Researcher: The binder covers a largely helical surface of phage tail protein E from Pseudoroseomonas cervicalis, where nonpolar side chains lie among polar and charged ones.

The target sequence is: MTEHMDDTLTITLPQPVAANGAEYSELTLREPTIGDMIEMMKAKTDLEQTQKLISLCSGLPIPAVSKLPIRVVTQAADFFARFIPPSPPTGAK

The starting minibinder, 65 residues long, is: SEEELRRARREHRRKMRELERRLRRVREGAAGEDPDVVETKIHEIEISLPMNEIKYKFEVFMLLN

The predicted pose of the binder on its target:
Amino acid sequence: MTEHMDDTLTITLPQPVAANGAEYSELTLREPTIGDMIEMMKAKTDLEQTQKLISLCSGLPIPAVSKLPIRVVTQAADFFARFIPPSPPTGAK
Amino acid sequence: SEEELRRARREHRRKMRELERRLRRVREGAAGEDPDVVETKIHEIEISLPMNEIKYKFEVFMLLN
Repeated sequence: MTEHMDDTLTITLPQPVAANGAEYSELTLREPTIGDMIEMMKAKTDLEQTQKLISLCSGLPIPAVSKLPIRVVTQAADFFARFIPPSPPTGAK
Repeated sequence: SEEELRRARREHRRKMRELERRLRRVREGAAGEDPDVVETKIHEIEISLPMNEIKYKFEVFMLLN
């Protein structure tokens, strides 16, 4: 029996982060696509890659992502690690 | 191929062990360093661990497809 994995994660921020005239109180992440993975791998460091993937999957601009608490960033990275590779088809067995 | 998968797995395990060793060294050396510097080093490693897991899983996916 195959469990269905959650395909989004919403994290309530301990303090809002602000950038580009907008303020964000929550971080909502969708499942990354192959294209998101390719884009994030263009960055040179693990931290920049993580920030890029968060930005791609949440819609937050990079300046806002750079203000996120580290534990939120770690939660996001753990969430992303669950989806790659893509899940096998549900009910294949 | 199975050889490429085994090589990728070995390289991934080696990288993860290196990150764990670095984390241990930072924690053991903390008393002699600025707390802010120690915190930064720990956070960088704590991000690198899952990110290397992600990249490894992606590599395996590419090798199988």

Modeller: The binder meets that surface with its second helix. All structures and binding effects here are computed predictions, not laboratory measurements. Each candidate is compared with the template, the best design so far.

Researcher: Would the F61->W candidate bind the target weaker than the template, or stronger?

Modeller: Probably neither; the predictions are roughly equal. On the second helix, either ring rests against target I34, P85 and P86. Elsewhere, binder I47, M51 and F58 pick up target T74, A77 and I38 respectively, without evident benefit. F61 stays.

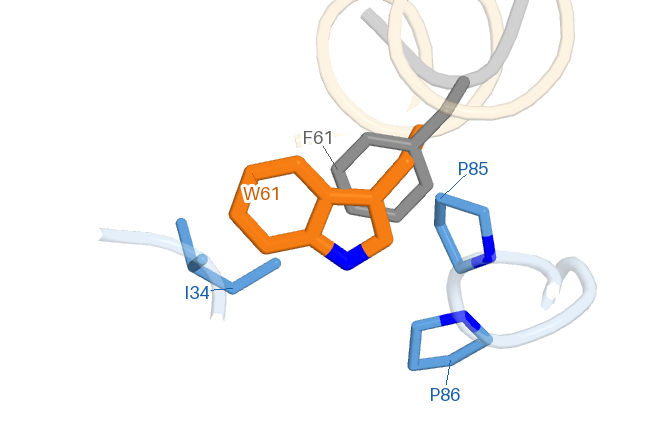
F61->W beside target I34, P85 and P86, with the old side chain gray, the new one orange and target residues blue. In every panel, a dashed line is a polar contact in that particular model; the text follows the consensus of the predictions, so the two can differ.

Researcher: What's the binding verdict on H43->M?

Modeller: Indifferent: no real change is predicted. Methionine takes over histidine's packing from the second helix onto target I70, so that contact seems not to need a ring. Binder L64 also reaches target P88, but the template keeps H43.

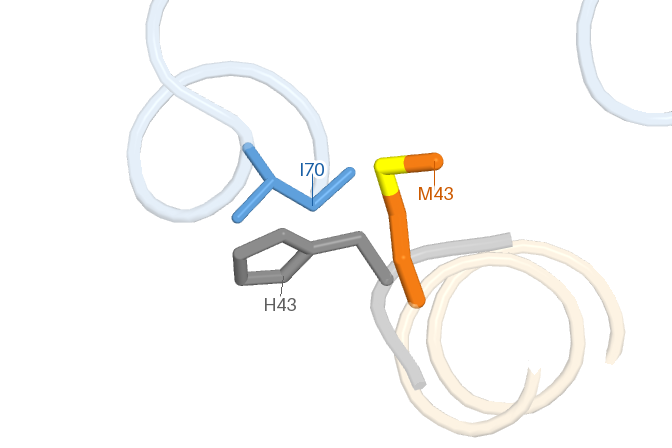
H43->M beside target I70.

Researcher: Does N52->Y make the binder bind the target better?

Modeller: No, it is predicted to bind worse. N52, on the second helix, hydrogen-bonds to target D46. With tyrosine, the binder cannot be placed reliably, so there are no new contacts to read. The bulky ring may fit poorly beside that aspartate, and the mutation is dropped.

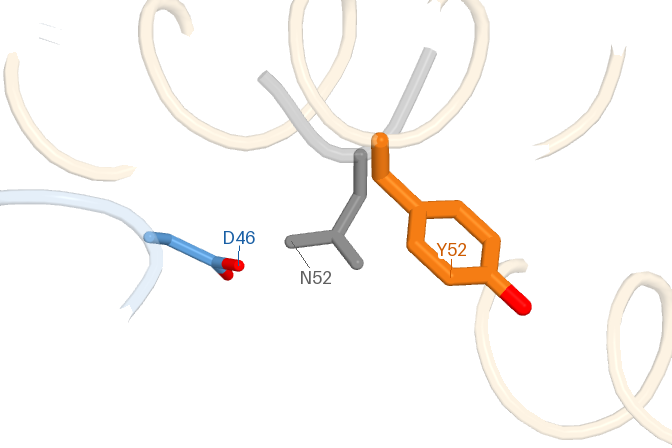
N52->Y beside target D46.

Researcher: What does S48->G do to binding?

Modeller: Nothing notable; predicted binding holds steady. Binder S48, a turn before N52, nestles against target D46 and hydrogen-bonds to it, whereas glycine hardly reaches it. Binder I47 gains target T74 and binder M51 gains target A77. Either these compensate or the serine's bond is worth little. S48 remains.

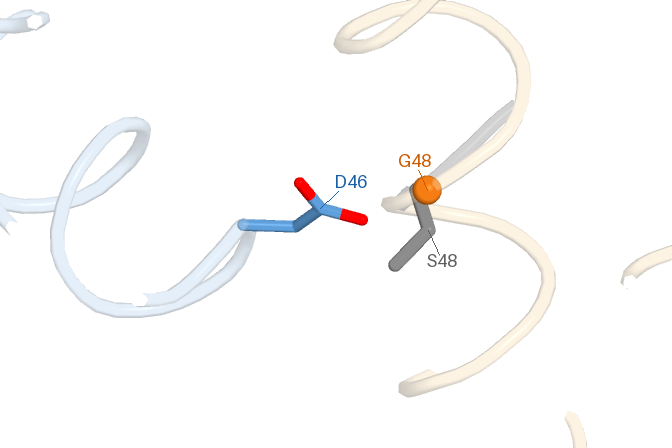
S48->G near target D46, with the old binder laid onto the new pose.

Researcher: Judge the N52->S candidate: does binding to the target drop?

Modeller: No, it is expected to hold steady. The shorter serine gives up the hydrogen bond and only grazes target D46, while binder K57 loses target P85. This suggests that tyrosine's trouble at this position comes from its bulk more than from a missing bond. The template keeps N52.

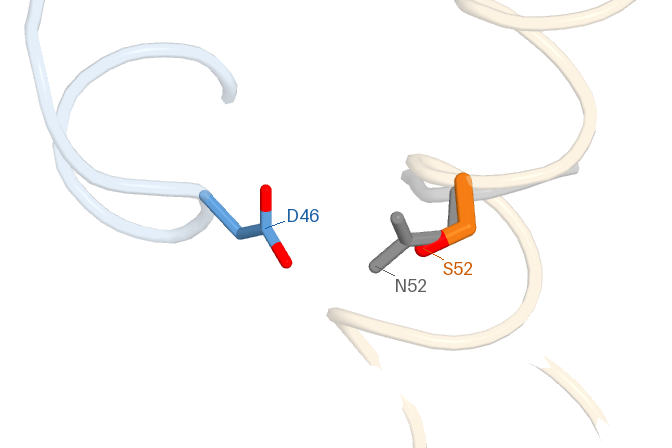
N52->S beside target D46.

Researcher: What's the likely effect of I47->A?

Modeller: A loss in predicted binding. I47 extends from the second helix into a patch formed by target T50, I70 and V73. The alanine candidate has no dependable bound arrangement. A methyl group is presumably too small to cover that patch as the branched isoleucine does, and I47 is retained.

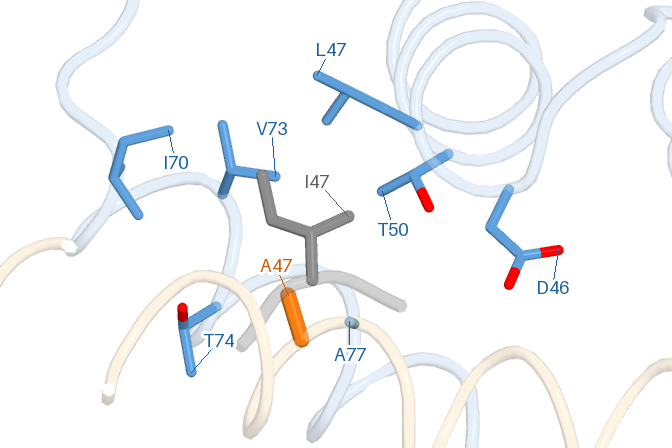
I47->A among target residues including T50, I70 and V73.

Researcher: Would E53->V bind weaker than the template, or stronger?

Modeller: Probably neither; the two are modelled as about equal. Although position 53 is on the second helix, neither glutamate nor valine keeps in contact with the target, which may be why removing the charge matters little. E53 stays.

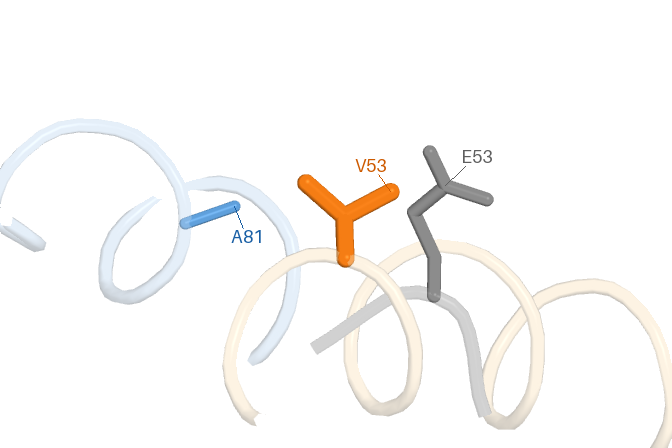
E53->V with target A81 nearby.

Researcher: What's the verdict on F58->M?

Modeller: Indifferent, with no real change in computed binding. F58, late in the second helix, lies against target M37, M41 and I84, and methionine keeps only M37. Binder I47 also trades target T50 for T74. The ring's wider reach appears dispensable, though the template is unchanged.

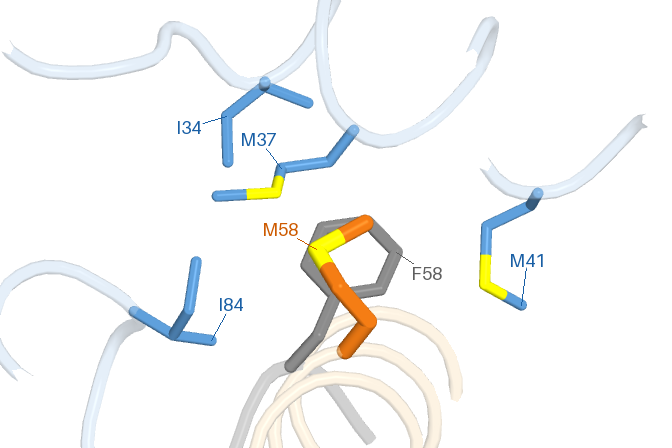
F58->M with target I34, M37, M41 and I84.

Researcher: Does F58->Y make it bind better?

Modeller: No, predicted binding stays about the same. Tyrosine keeps target M37 and exchanges M41 and I84 for I34 and P85. Phenylalanine, methionine and tyrosine all reach M37, so a sizeable, mostly nonpolar side chain may be enough. F58 is kept.

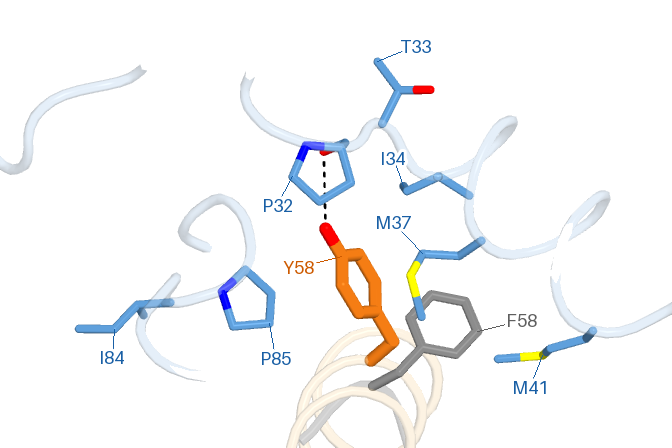
F58->Y among target residues including I34, M37, M41, I84 and P85.

Researcher: What does K55->Y do to binding?

Modeller: It weakens binding in the prediction. From the second helix, K55 forms a salt bridge with target D46, and it both hydrogen-bonds to and leans on target Q49. The tyrosine candidate yields no trustworthy placement. Losing the positive charge is a plausible cause, though a stiff ring could also fit badly. K55 stays.

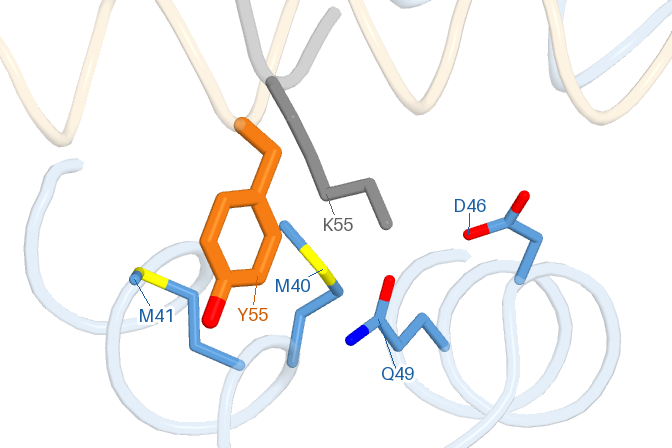
K55->Y with target M40, M41, D46 and Q49.

Researcher: Judge P50->R: does binding drop?

Modeller: No, predicted binding climbs by a large margin. P50, within the second helix, touches only target A77. Arginine keeps that contact, extends along target D78 and A81, and forms a salt bridge with D78. Binder H43 also gains packing against target R71 and T74, plus a hydrogen bond to T74. Proline lacks the backbone hydrogen that a helix needs, so removing it may itself help the helix settle onto the target. This candidate becomes the template.

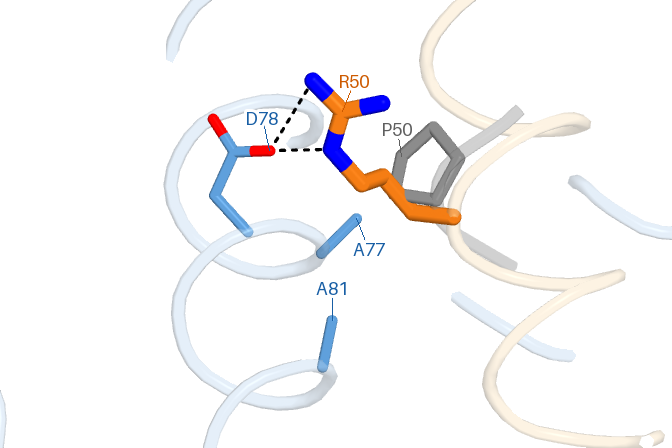
P50->R beside target A77, D78 and A81.

Researcher: What's the likely effect of E2->R?

Modeller: No real change is expected against the new template. Position 2 lies at the start of the first helix, where neither side chain has a lasting target contact. The charge reversal is not carried forward.

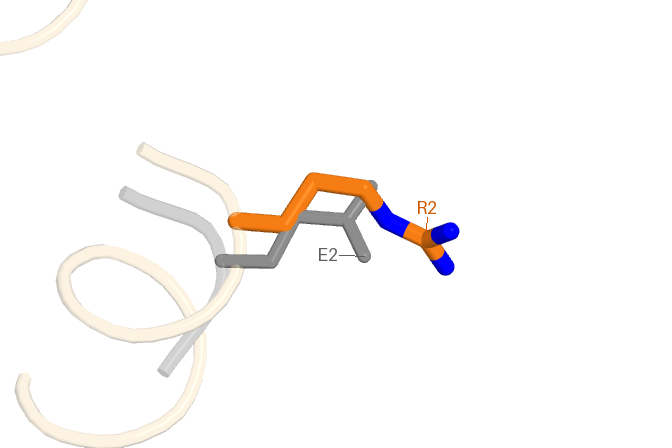
E2->R, with no target residue close enough to be drawn.

Researcher: Would K55->R bind weaker than the template, or stronger?

Modeller: Probably neither; computed binding is roughly equal. Arginine preserves the salt bridge to target D46 and the hydrogen bond to Q49, while its packing shifts from Q49 to target M41. Binder E39 also gains a salt bridge with target R71. Set beside the tyrosine result, this points to a preference for a flexible, positive side chain. K55 remains.

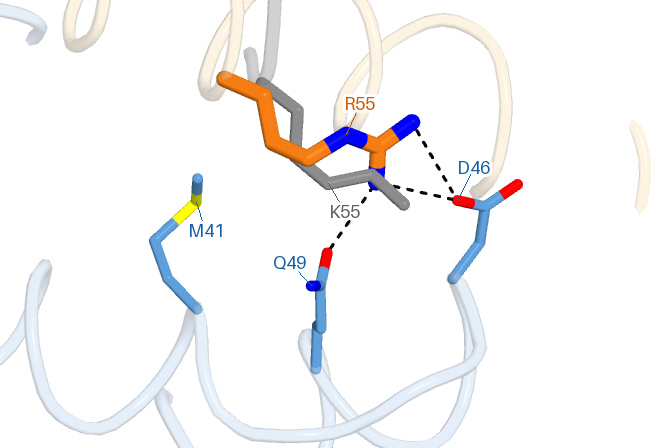
K55->R with target M41, D46 and Q49.

Researcher: What's the binding verdict on E44->S?

Modeller: Indifferent: the prediction hardly moves. In this template, E44 on the second helix rests against target I70, which the small serine scarcely brushes. Glutamate's contact apparently contributes little, and the mutation is set aside.

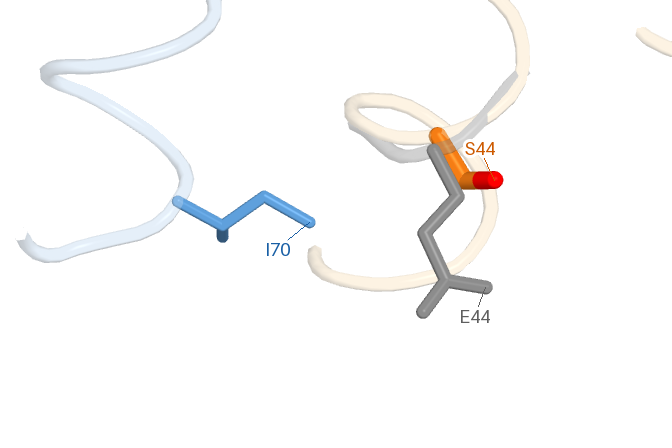
E44->S beside target I70.

Researcher: Does R50->M make the binder bind better?

Modeller: No, modelled binding stays about the same. Methionine still lies along target A77 and D78 but loses A81 and the salt bridge, and binder M51 loses a contact with target D46. The large gain at position 50 therefore seems not to depend on charge. It more likely comes from replacing proline with a long, helix-friendly residue. R50 stays.

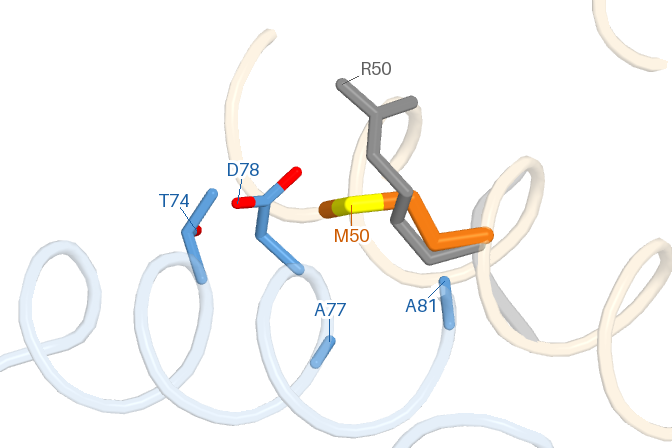
R50->M with target T74, A77, D78 and A81.

Researcher: What does E44->L do to binding?

Modeller: It is predicted to strengthen binding. Leucine sits against target I70 as glutamate does, and binder M51 loses its contact with target D46, so the contacts alone don't explain the gain. A reasonable inference is that leucine gives I70 a better nonpolar partner. Serine also removes the charge, without benefit, perhaps because it is too short. L44 is carried forward.

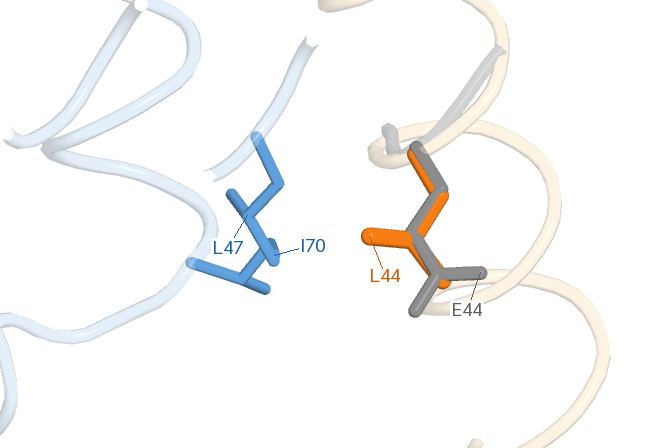
E44->L beside target L47 and I70.

Researcher: Which design comes out best overall?

Modeller: The one carrying E44->L/P50->R. It is predicted to bind far better than the starting design, and its interface is modelled with confidence.

Its sequence is: SEEELRRARREHRRKMRELERRLRRVREGAAGEDPDVVETKIHLIEISLRMNEIKYKFEVFMLLN

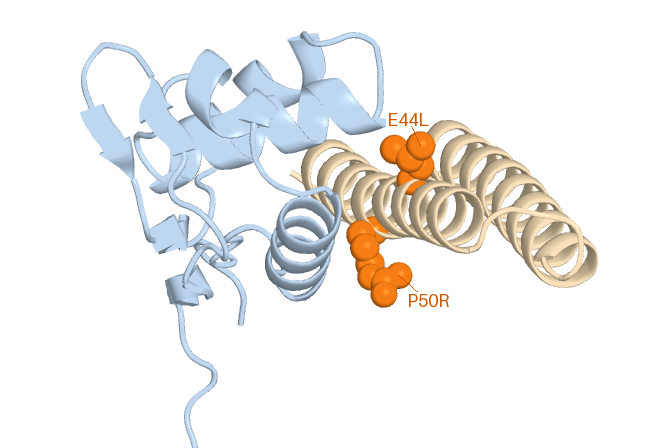
The whole final complex, with the target pale blue, the binder pale orange and the side chains of E44->L/P50->R as orange spheres.

Researcher: So what does this target want from a binder?

Modeller: The predictions favor a helix with a nonpolar stripe and polar partners alongside it. Binder L44 and I47 cover the patch around target I70, and both appear to need substantial aliphatic side chains. Binder M51 meets target M40, Q49 and T50, binder I54 meets target M37, F80 and A81, and binder K57 hydrogen-bonds to the backbone of A81, though no candidate tests those three positions.

At binder position 50, they favor a long residue that suits a helix, with arginine and methionine about equal. At 55, they favor lysine or arginine facing target D46 and Q49. Binder positions 43, 58 and 61 tolerate the other large side chains tried, and the hydrogen bonds from S48 and N52 each seem dispensable on their own. The choices to avoid, by these predictions, are proline at 50, alanine at 47, and tyrosine at 52 or 55.